Interviewer: How does an antibody grip a surface that mixes a lysine-rich loop, greasy side chains and the exposed backbone of a strand? Each feature wants a different partner. The target is protein-N(pi)-phosphohistidine--D-fructose phosphotransferase from Enterobacterales, perhaps one domain of it. Residues are numbered sequentially along each chain.
Target sequence: MDFNIVAVTACVSGVAHTYMAAERLEKVGHHEKWHLKVETQGALGVENRITAEDIARAEVVLLVTDIEIDDPHRFRGLRTIKTSIKSFLLQPQQIVEAVKSIMKKPVVYVELP
Starting antibody, heavy then light: VH: QVQLQHSGGGLEQPGGSLRISCAASGFTSSDYWISWVRQAPGKGLQWVSTINQRGGTKHYADSVRGRFTVSRDTSKNMVYLQMNSLRVEDTALYYCVKDEGNDAFWGQGTLVTVSS VL: DIQMTQSPATLSVSPGETVTLSCRASQSVLFWLAWYRHKAGQAPMILVSGGNRLASGAPARFSGSGYGTEFTLTITSLQSEDFAVYYCLQDYSDLFTFGQGTKVEVK

Backbone model:
Amino acid sequence: MDFNIVAVTACVSGVAHTYMAAERLEKVGHHEKWHLKVETQGALGVENRITAEDIARAEVVLLVTDIEIDDPHRFRGLRTIKTSIKSFLLQPQQIVEAVKSIMKKPVVYVELP
Amino acid sequence: QVQLQHSGGGLEQPGGSLRISCAASGFTSSDYWISWVRQAPGKGLQWVSTINQRGGTKHYADSVRGRFTVSRDTSKNMVYLQMNSLRVEDTALYYCVKDEGNDAFWGQGTLVTVSS
Amino acid sequence: DIQMTQSPATLSVSPGETVTLSCRASQSVLFWLAWYRHKAGQAPMILVSGGNRLASGAPARFSGSGYGTEFTLTITSLQSEDFAVYYCLQDYSDLFTFGQGTKVEVK
């Protein structure tokens, strides 16, 4: 299915894990054929920032983060899946299954264990 | 404040028909689903039917499929459950439930009694 | 259909106690599990959605956990309004199913 997805990665140090998560998300999104845009919030600032136009097209927000992200209010009203970077890197299939199931629901916020 | 007002309950004979309805008010979000849930005397909660925001997706419990039809009139914020071929085991208090994803709001229910 | 089995069927406890209620699914429902409290004479009240997210109107003494087939609801410092029947609901499949309920009653 050709979903429009936006995602944010952010970790405490803002270094390797932020970019590892973003890279893994791009690979997952390519395999799943998602229209995916990934914003990173790292030590050097925000990269590939998700715009208002990106949000208007998005069907799901993926928050793959260990810390509170910058400007979280912008995602209000979108189906949202949150998980830690560690959990995502260990079990990336969980987020894929969650995306498929959340598309069958009203707007909801869920957090993977 | 979300409020759900029920109407249309009552007494019917087996094989009869009845339509119950639910009016929703106080909504701040347009992205919600409506479920019907029933409770027979002395029994637990049983899901009956769900209709999505636009009415394009409908689901039914096996025990009512083919006999009950859920519908909605979005211009009036109304949801209906048409109950045909009623059976004694359909006797229950029927709730409508507004499903907003992370929250759910229930009406007080309407009683449907099916007896000969 | 996905069958939901709650345990125990009945729990006799005193006010102020901490209790844990269990819900088992016949197959994986991921995190799509809600908990409800149903007091006699009132409409049911949602406590937890998505397995672990406290509903906006639910008291902080409630918490949910679990994933897949095994779920728990914990009530810390049980209050008088908590003597009620508790239901779990899976909404993973197109055919939603409630558990049979756990009655929490005063000892």

Designer: The site runs from a helix (Q94 to K104) through a loop (K105 to V107) into a strand (V108 to E111) and the loop after it. K104 and K105 bring positive charge, A98, V110 and L112 bring grease, and the backbone offers hydrogen bonds. Everything here, structures and outcomes alike, is a structure prediction model's opinion of the interface, not a laboratory measurement.

Interviewer: Start with heavy E100R/light L30F. How does that mutant fare?

Designer: It is far less likely to bind, by the model, so the starting antibody remains the working design. Heavy E100, in CDR-H3, only grazes target V107, while light L30, in CDR-L1, rests against target E97. With both replacements the model finds no placement it trusts, so the new contacts can't be read. The arginine's positive charge near K104 and K105 may hurt, but the pair can't be separated.

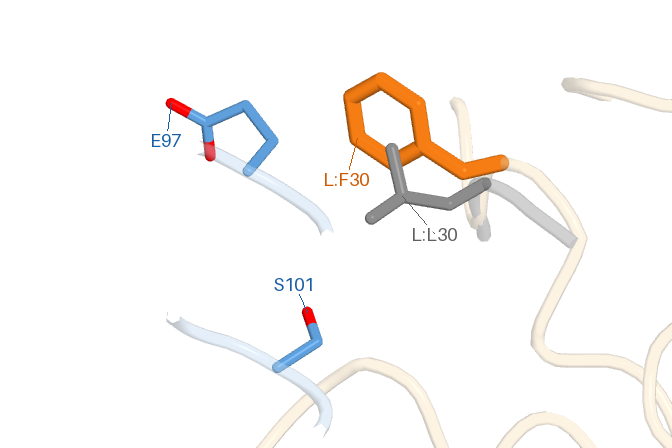
Light L30F, old side chain gray, new one orange, with target E97 and S101 in blue. The close-ups each come from a single predicted structure, whose polar contacts are dashed; the description keeps to bonds found in a majority of the models.

Interviewer: Next, heavy W33Y/D99Y, in CDR-H1 and CDR-H3.

Designer: This mutant is predicted to improve binding, and it becomes the working design. Heavy W33 lies against target K104, K105 and P106. Y33 keeps P106 and adds a side-chain hydrogen bond to the backbone of K104. Heavy D99 merely brushes P106, and Y99 has no lasting contact at all. Heavy N102 also loses its packing against target Y109. Tyrosine's mix of ring and hydroxyl probably suits position 33, though the pair is scored together.

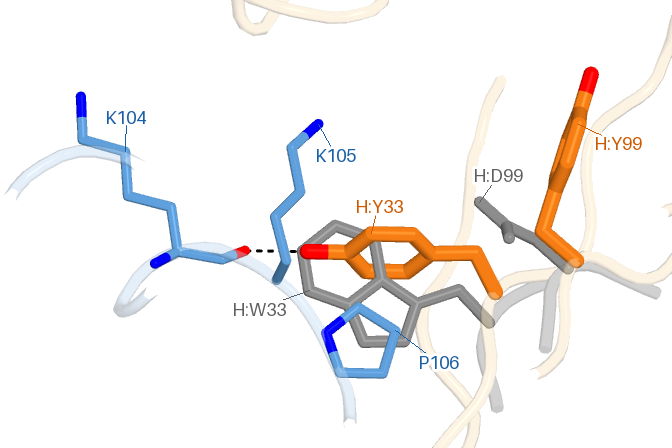
Heavy W33Y and D99Y beside target K104, K105 and P106.

Interviewer: What about heavy N102T, alone in CDR-H3?

Designer: It is predicted to impair binding, and the working design stays. The N102 side chain hydrogen-bonds to the backbone of target Y109; T102 just skims V108 and Y109. Light R53 gains a salt bridge with target E111, yet that doesn't make up the difference. Threonine is shorter and lacks the amide, which likely explains the lost bond.

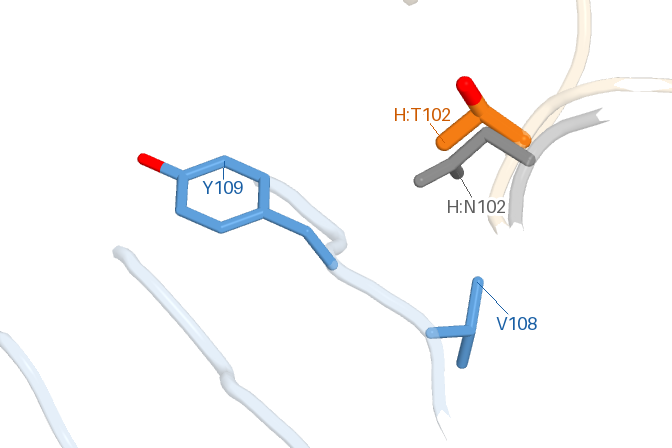
Heavy N102T beside target V108 and Y109.

Interviewer: And heavy Y32H, in CDR-H1?

Designer: It is predicted to be tolerated, with essentially no change, so it isn't carried forward. Y32 has only a fleeting contact with target P106, and H32 has the same. A side chain this marginal probably has little to lose.

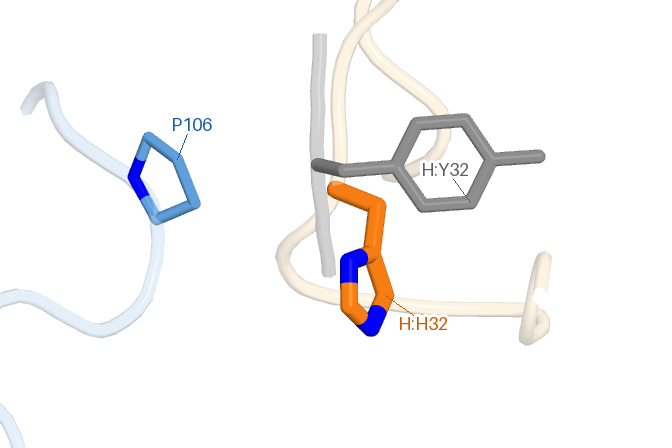
Heavy Y32H near target P106.

Interviewer: Now heavy G101K/light W32E.

Designer: This mutant is predicted to be severely damaging, and the working design is kept. Heavy G101, in CDR-H3, lightly meets target V107 and V108. Light W32, in CDR-L1, does far more: it hydrogen-bonds to S101 and covers I102, K105, V108 and V110. The model can't settle on a pose for the mutant. Glutamate has no aromatic surface to cover those residues, a plausible cause, though the lysine may share the blame.

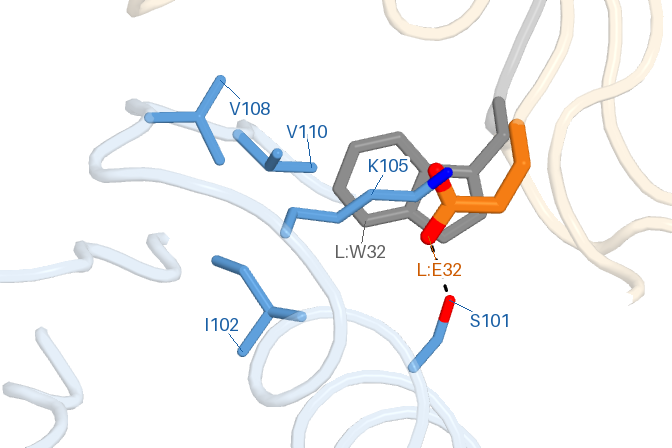
Light W32E with target S101, I102, K105, V108 and V110.

Interviewer: Then heavy D31N/G101L with light D91Y.

Designer: The mutant is expected to reduce affinity, so nothing changes in the working design. Heavy D31, in CDR-H1, packs against target P106 and V107 and hydrogen-bonds through its side chain to the V107 backbone. N31 keeps the packing but loses that bond. L101 touches V107 and V108 as faintly as glycine does. Light D91, in CDR-L3, holds K105 through its own backbone, so Y91 still does, and neighbouring light Y92 adds a similar bond. The lost bond at heavy 31 is the likeliest cost, but three replacements are mixed here.

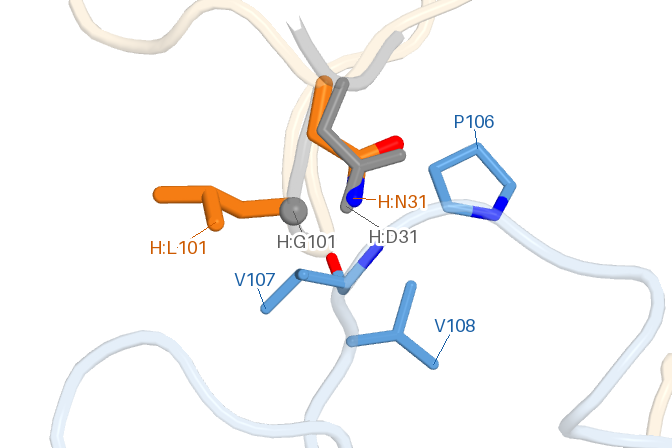
Heavy D31N and G101L with target P106, V107 and V108.

Interviewer: Heavy Y33Q with light N52I/R53T?

Designer: By the model, this mutant is about as likely to bind as the working design, which stays. Q33 loses the hydrogen bond to K104 and keeps only a faint touch on P106. In CDR-L2, N52 trades its side-chain bond to the E111 backbone for I52's packing on E111, while T53 has looser contacts with Y109, V110 and E111 than R53 has with Y109. Heavy N102 regains its packing on Y109. Gains and losses may offset each other.

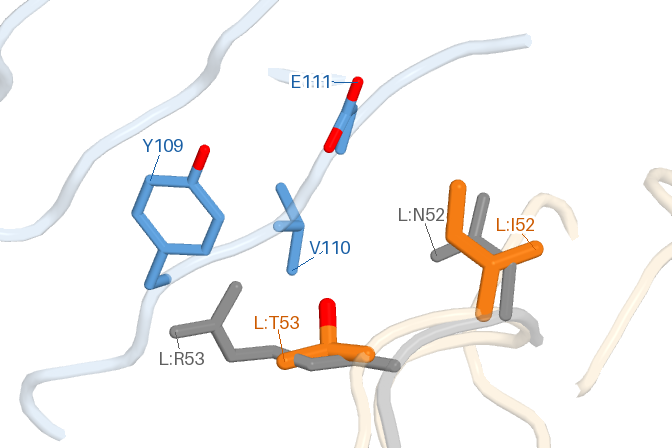
Light N52I and R53T with target Y109, V110 and E111.

Interviewer: What does heavy Y33A do by itself?

Designer: It is predicted to destabilize the complex badly, and the working design stands. Y33 bonds to the K104 backbone and packs on P106; with A33, no reliable pose emerges. Alanine has neither the ring nor the hydroxyl, so it probably leaves this spot empty.

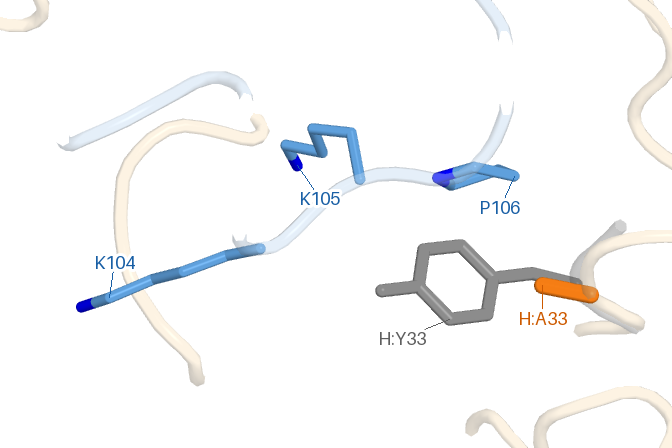
Heavy Y33A, laid onto the earlier design's pose, with target K104, K105 and P106.

Interviewer: Light R53I, also alone?

Designer: It is predicted to be advantageous and joins the working design. R53 packs against target Y109 only, whereas I53 reaches both Y109 and E111. Heavy N102 also packs on Y109 again. Isoleucine is compact and greasy, which seems to fit beside the tyrosine ring.

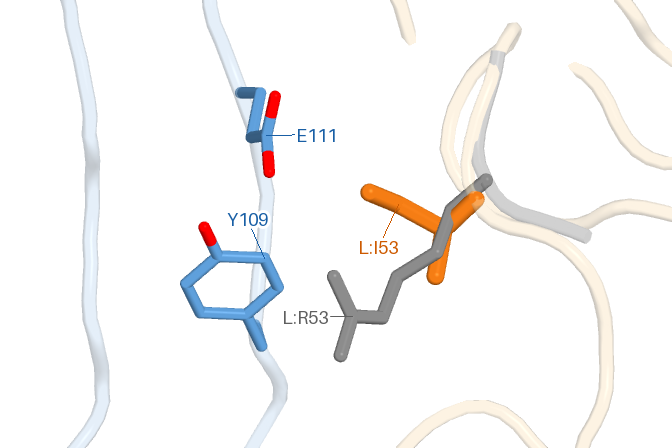
Light R53I with target Y109 and E111.

Interviewer: Consider heavy D31G/N102T with light F31A.

Designer: The mutant is far less likely to bind, by the model, and is dropped. It puts three anchors at risk: heavy D31 at P106 and V107, heavy N102 at Y109, and light F31, in CDR-L1, which packs on A98, V110 and L112. No trustworthy pose remains. All three side chains shrink, so lost contact surface is a fair guess, without saying which matters most.

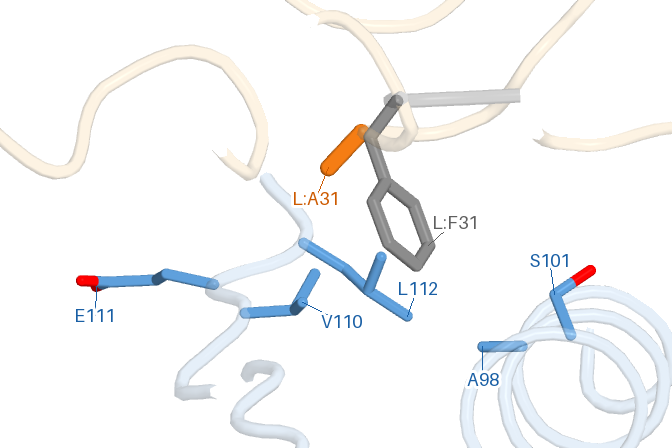
Light F31A with target A98, S101, V110, E111 and L112.

Interviewer: Heavy Y32F/light F96L?

Designer: This pair is predicted to impair binding, and the working design is unchanged. Heavy Y32 grazes P106 and light F96, in CDR-L3, grazes K105; F32 and L96 lose even that. Elsewhere, heavy D31 no longer packs on V107, and light D91 loses its salt bridge with K105. Those knock-on losses fit the decline, but the contacts don't show which replacement sets them off.

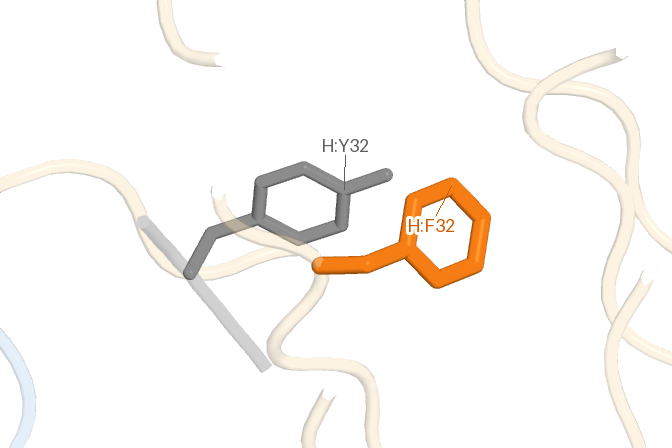
Heavy Y32F, with the old binder laid onto the new pose; no target residue is close enough to be drawn.

Interviewer: Heavy Y32S/light I53F?

Designer: It is expected to reduce affinity and goes no further. S32 touches P106 as weakly as tyrosine does. F53 still packs on Y109 but gives up E111, and heavy D31 loses its packing on V107. Phenylalanine may simply be too bulky to sit there as isoleucine does, though the serine could contribute.

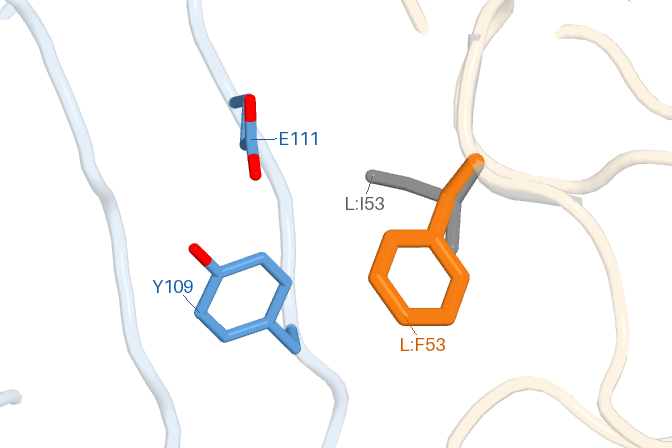
Light I53F with target Y109 and E111.

Interviewer: Heavy T57S with light N52S/D91Y?

Designer: The mutant is predicted to be tolerated, neither better nor worse, and the working design stays. Heavy T57, in CDR-H2, makes no lasting contact before or after. S52 only touches E111, without the hydrogen bond. Y91 keeps the backbone bond to K105 but, being uncharged, can't keep D91's salt bridge. Heavy D31 loses V107, while light Y67, in the framework, gains packing on L112, which may offset some of the loss.

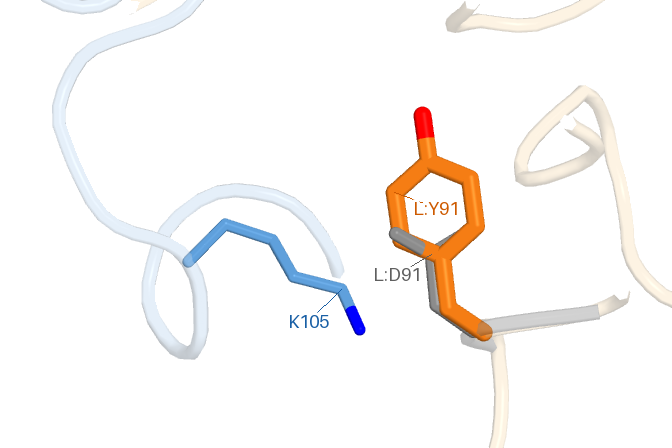
Light D91Y with target K105.

Interviewer: Heavy R54K/G55D with light F96W?

Designer: It is predicted to stabilize the complex and becomes the working design. Oddly, none of the three new side chains holds the target: heavy 54 and 55, in CDR-H2, are out of contact before and after, and W96 loses F96's slight touch on K105. The visible gain is heavy Y33's hydrogen bond to the K104 backbone. The contacts don't explain how the replacements bring that about.

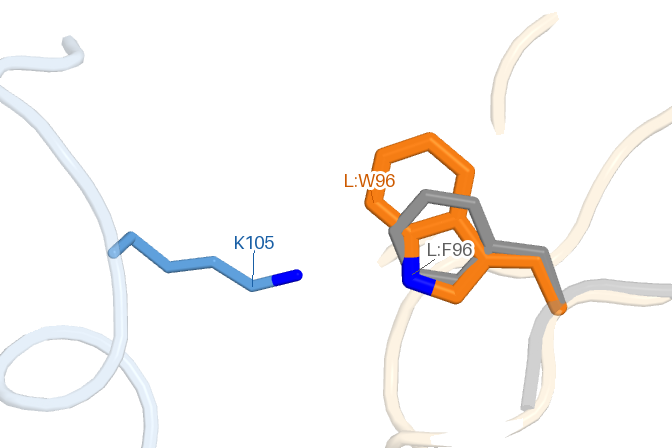
Light F96W near target K105.

Interviewer: Heavy G101D/light L30N?

Designer: This mutant is less likely to bind, by the model, and the working design holds. D101 gains a backbone-to-backbone hydrogen bond with V107, but N30 has only a thin contact with E97 and S101 where L30 packs on E97. Asparagine's smaller, more polar side chain may cover less there, if the light-chain change is the cause.

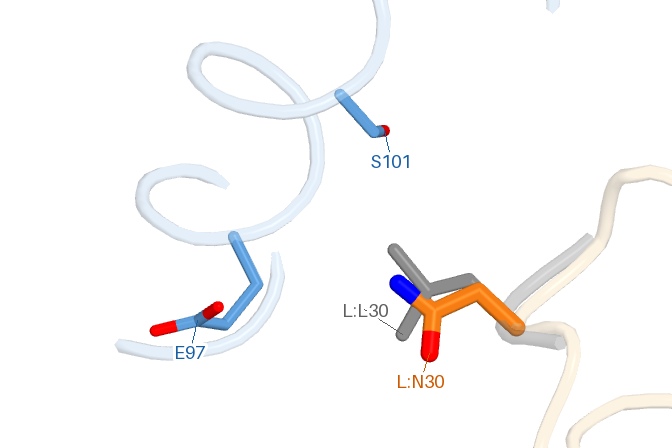
Light L30N with target E97 and S101.

Interviewer: Heavy Y99D/light D91Y?

Designer: Binding is predicted to be much the same, so the working design is kept. Heavy 99 has no lasting contact as tyrosine or aspartate. Y91 again loses the salt bridge to K105 and keeps the backbone bond, which doesn't depend on the side chain's charge.

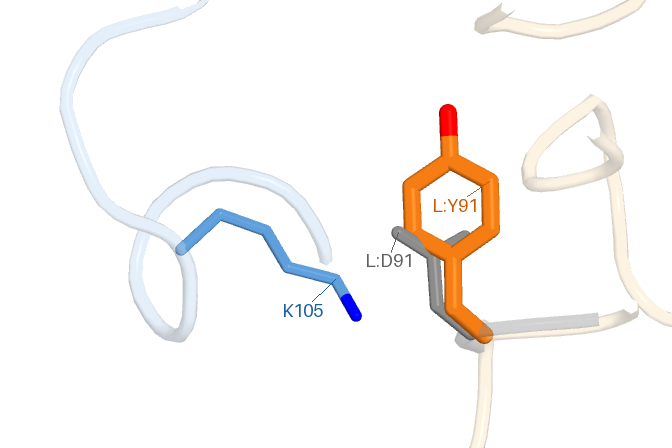
Light D91Y with target K105.

Interviewer: Light W32Q/N52Y?

Designer: The pair is predicted to be highly damaging and is set aside. Q32 preserves the hydrogen bond to S101 but loses the packing on I102, K105, V108 and V110. Y52 swaps its bond to the E111 backbone for packing on P113. Glutamine is polar but not aromatic, so the lost ring surface is the likelier problem.

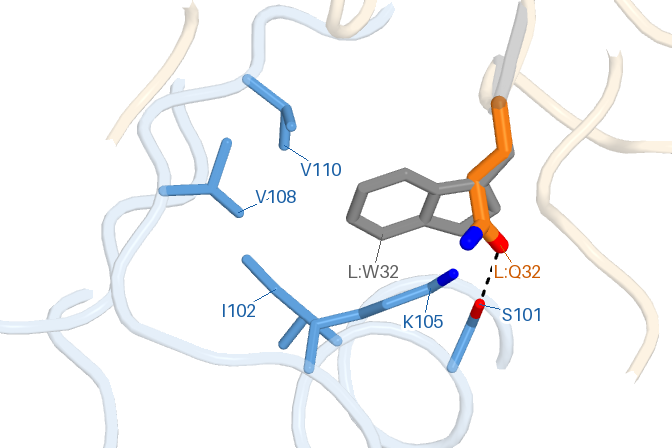
Light W32Q with target S101, I102, K105, V108 and V110.

Interviewer: And heavy D31R with light F31T/N52D?

Designer: It is predicted to impair binding severely, and the working design survives. Heavy D31 bonds to the V107 backbone and packs on P106, light F31 covers A98, V110 and L112, and light N52 bonds to the E111 backbone. No dependable pose replaces them. Arginine reverses the charge near two lysines, and threonine is a poor stand-in for a ring; either could be responsible.

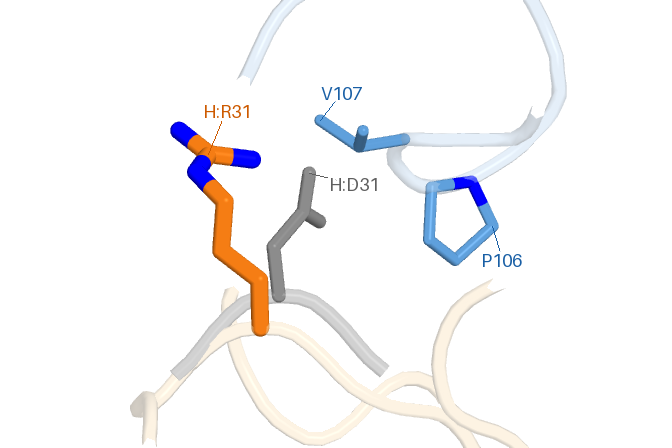
Heavy D31R, laid onto the earlier design's pose, with target P106 and V107.

Interviewer: So which antibody comes out ahead?

Designer: The one carrying heavy W33Y/R54K/G55D/D99Y and light R53I/F96W. It is far more likely to bind than the starting antibody, by the model, which is also confident of its interface.
Final antibody, heavy then light: VH: QVQLQHSGGGLEQPGGSLRISCAASGFTSSDYYISWVRQAPGKGLQWVSTINQKDGTKHYADSVRGRFTVSRDTSKNMVYLQMNSLRVEDTALYYCVKYEGNDAFWGQGTLVTVSS VL: DIQMTQSPATLSVSPGETVTLSCRASQSVLFWLAWYRHKAGQAPMILVSGGNILASGAPARFSGSGYGTEFTLTITSLQSEDFAVYYCLQDYSDLWTFGQGTKVEVK

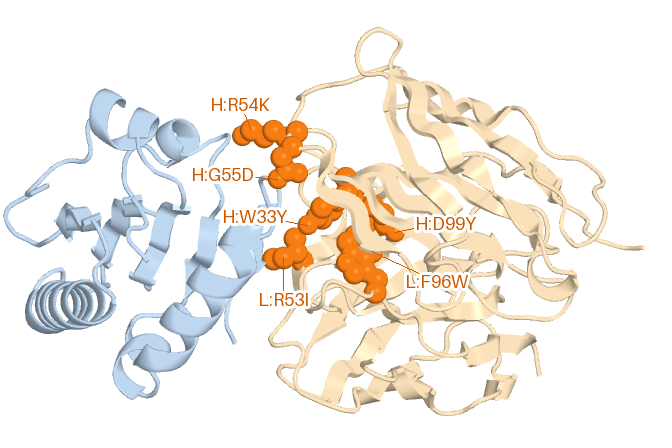
The whole final complex, target pale blue and binder pale orange, with the side chains that differ from the start as orange spheres.

Interviewer: What does this target want from a binder?

Designer: The predictions favor aromatic rings over the greasy patch: light W32 across S101 to V110, and light F31 on A98, V110 and L112. Every mutant that removes either fares far worse, though always in company. They also favor side chains that bond to exposed backbone. Heavy N102 does this at Y109, and threonine alone is enough to hurt. Heavy D31 does it at V107, and each mutant replacing it loses ground, again in company.

At heavy 33, tyrosine looks best and alanine alone is ruinous, while glutamine passes only within a trio. At light 53, compact isoleucine helps by itself; phenylalanine appears in a weaker pair. Light L30 is best left alone, since both mutants that change it decline.

Some positions look more forgiving. Heavy Y32 accepts histidine, light N52 tolerates isoleucine or serine in mixed mutants, and light D91Y is neutral in two mutants of three.

What to avoid is stripping the rings, shrinking heavy 33, and, more tentatively, adding positive charge near K104 and K105: heavy E100R, G101K and D31R all sit in mutants that fail badly, but never alone.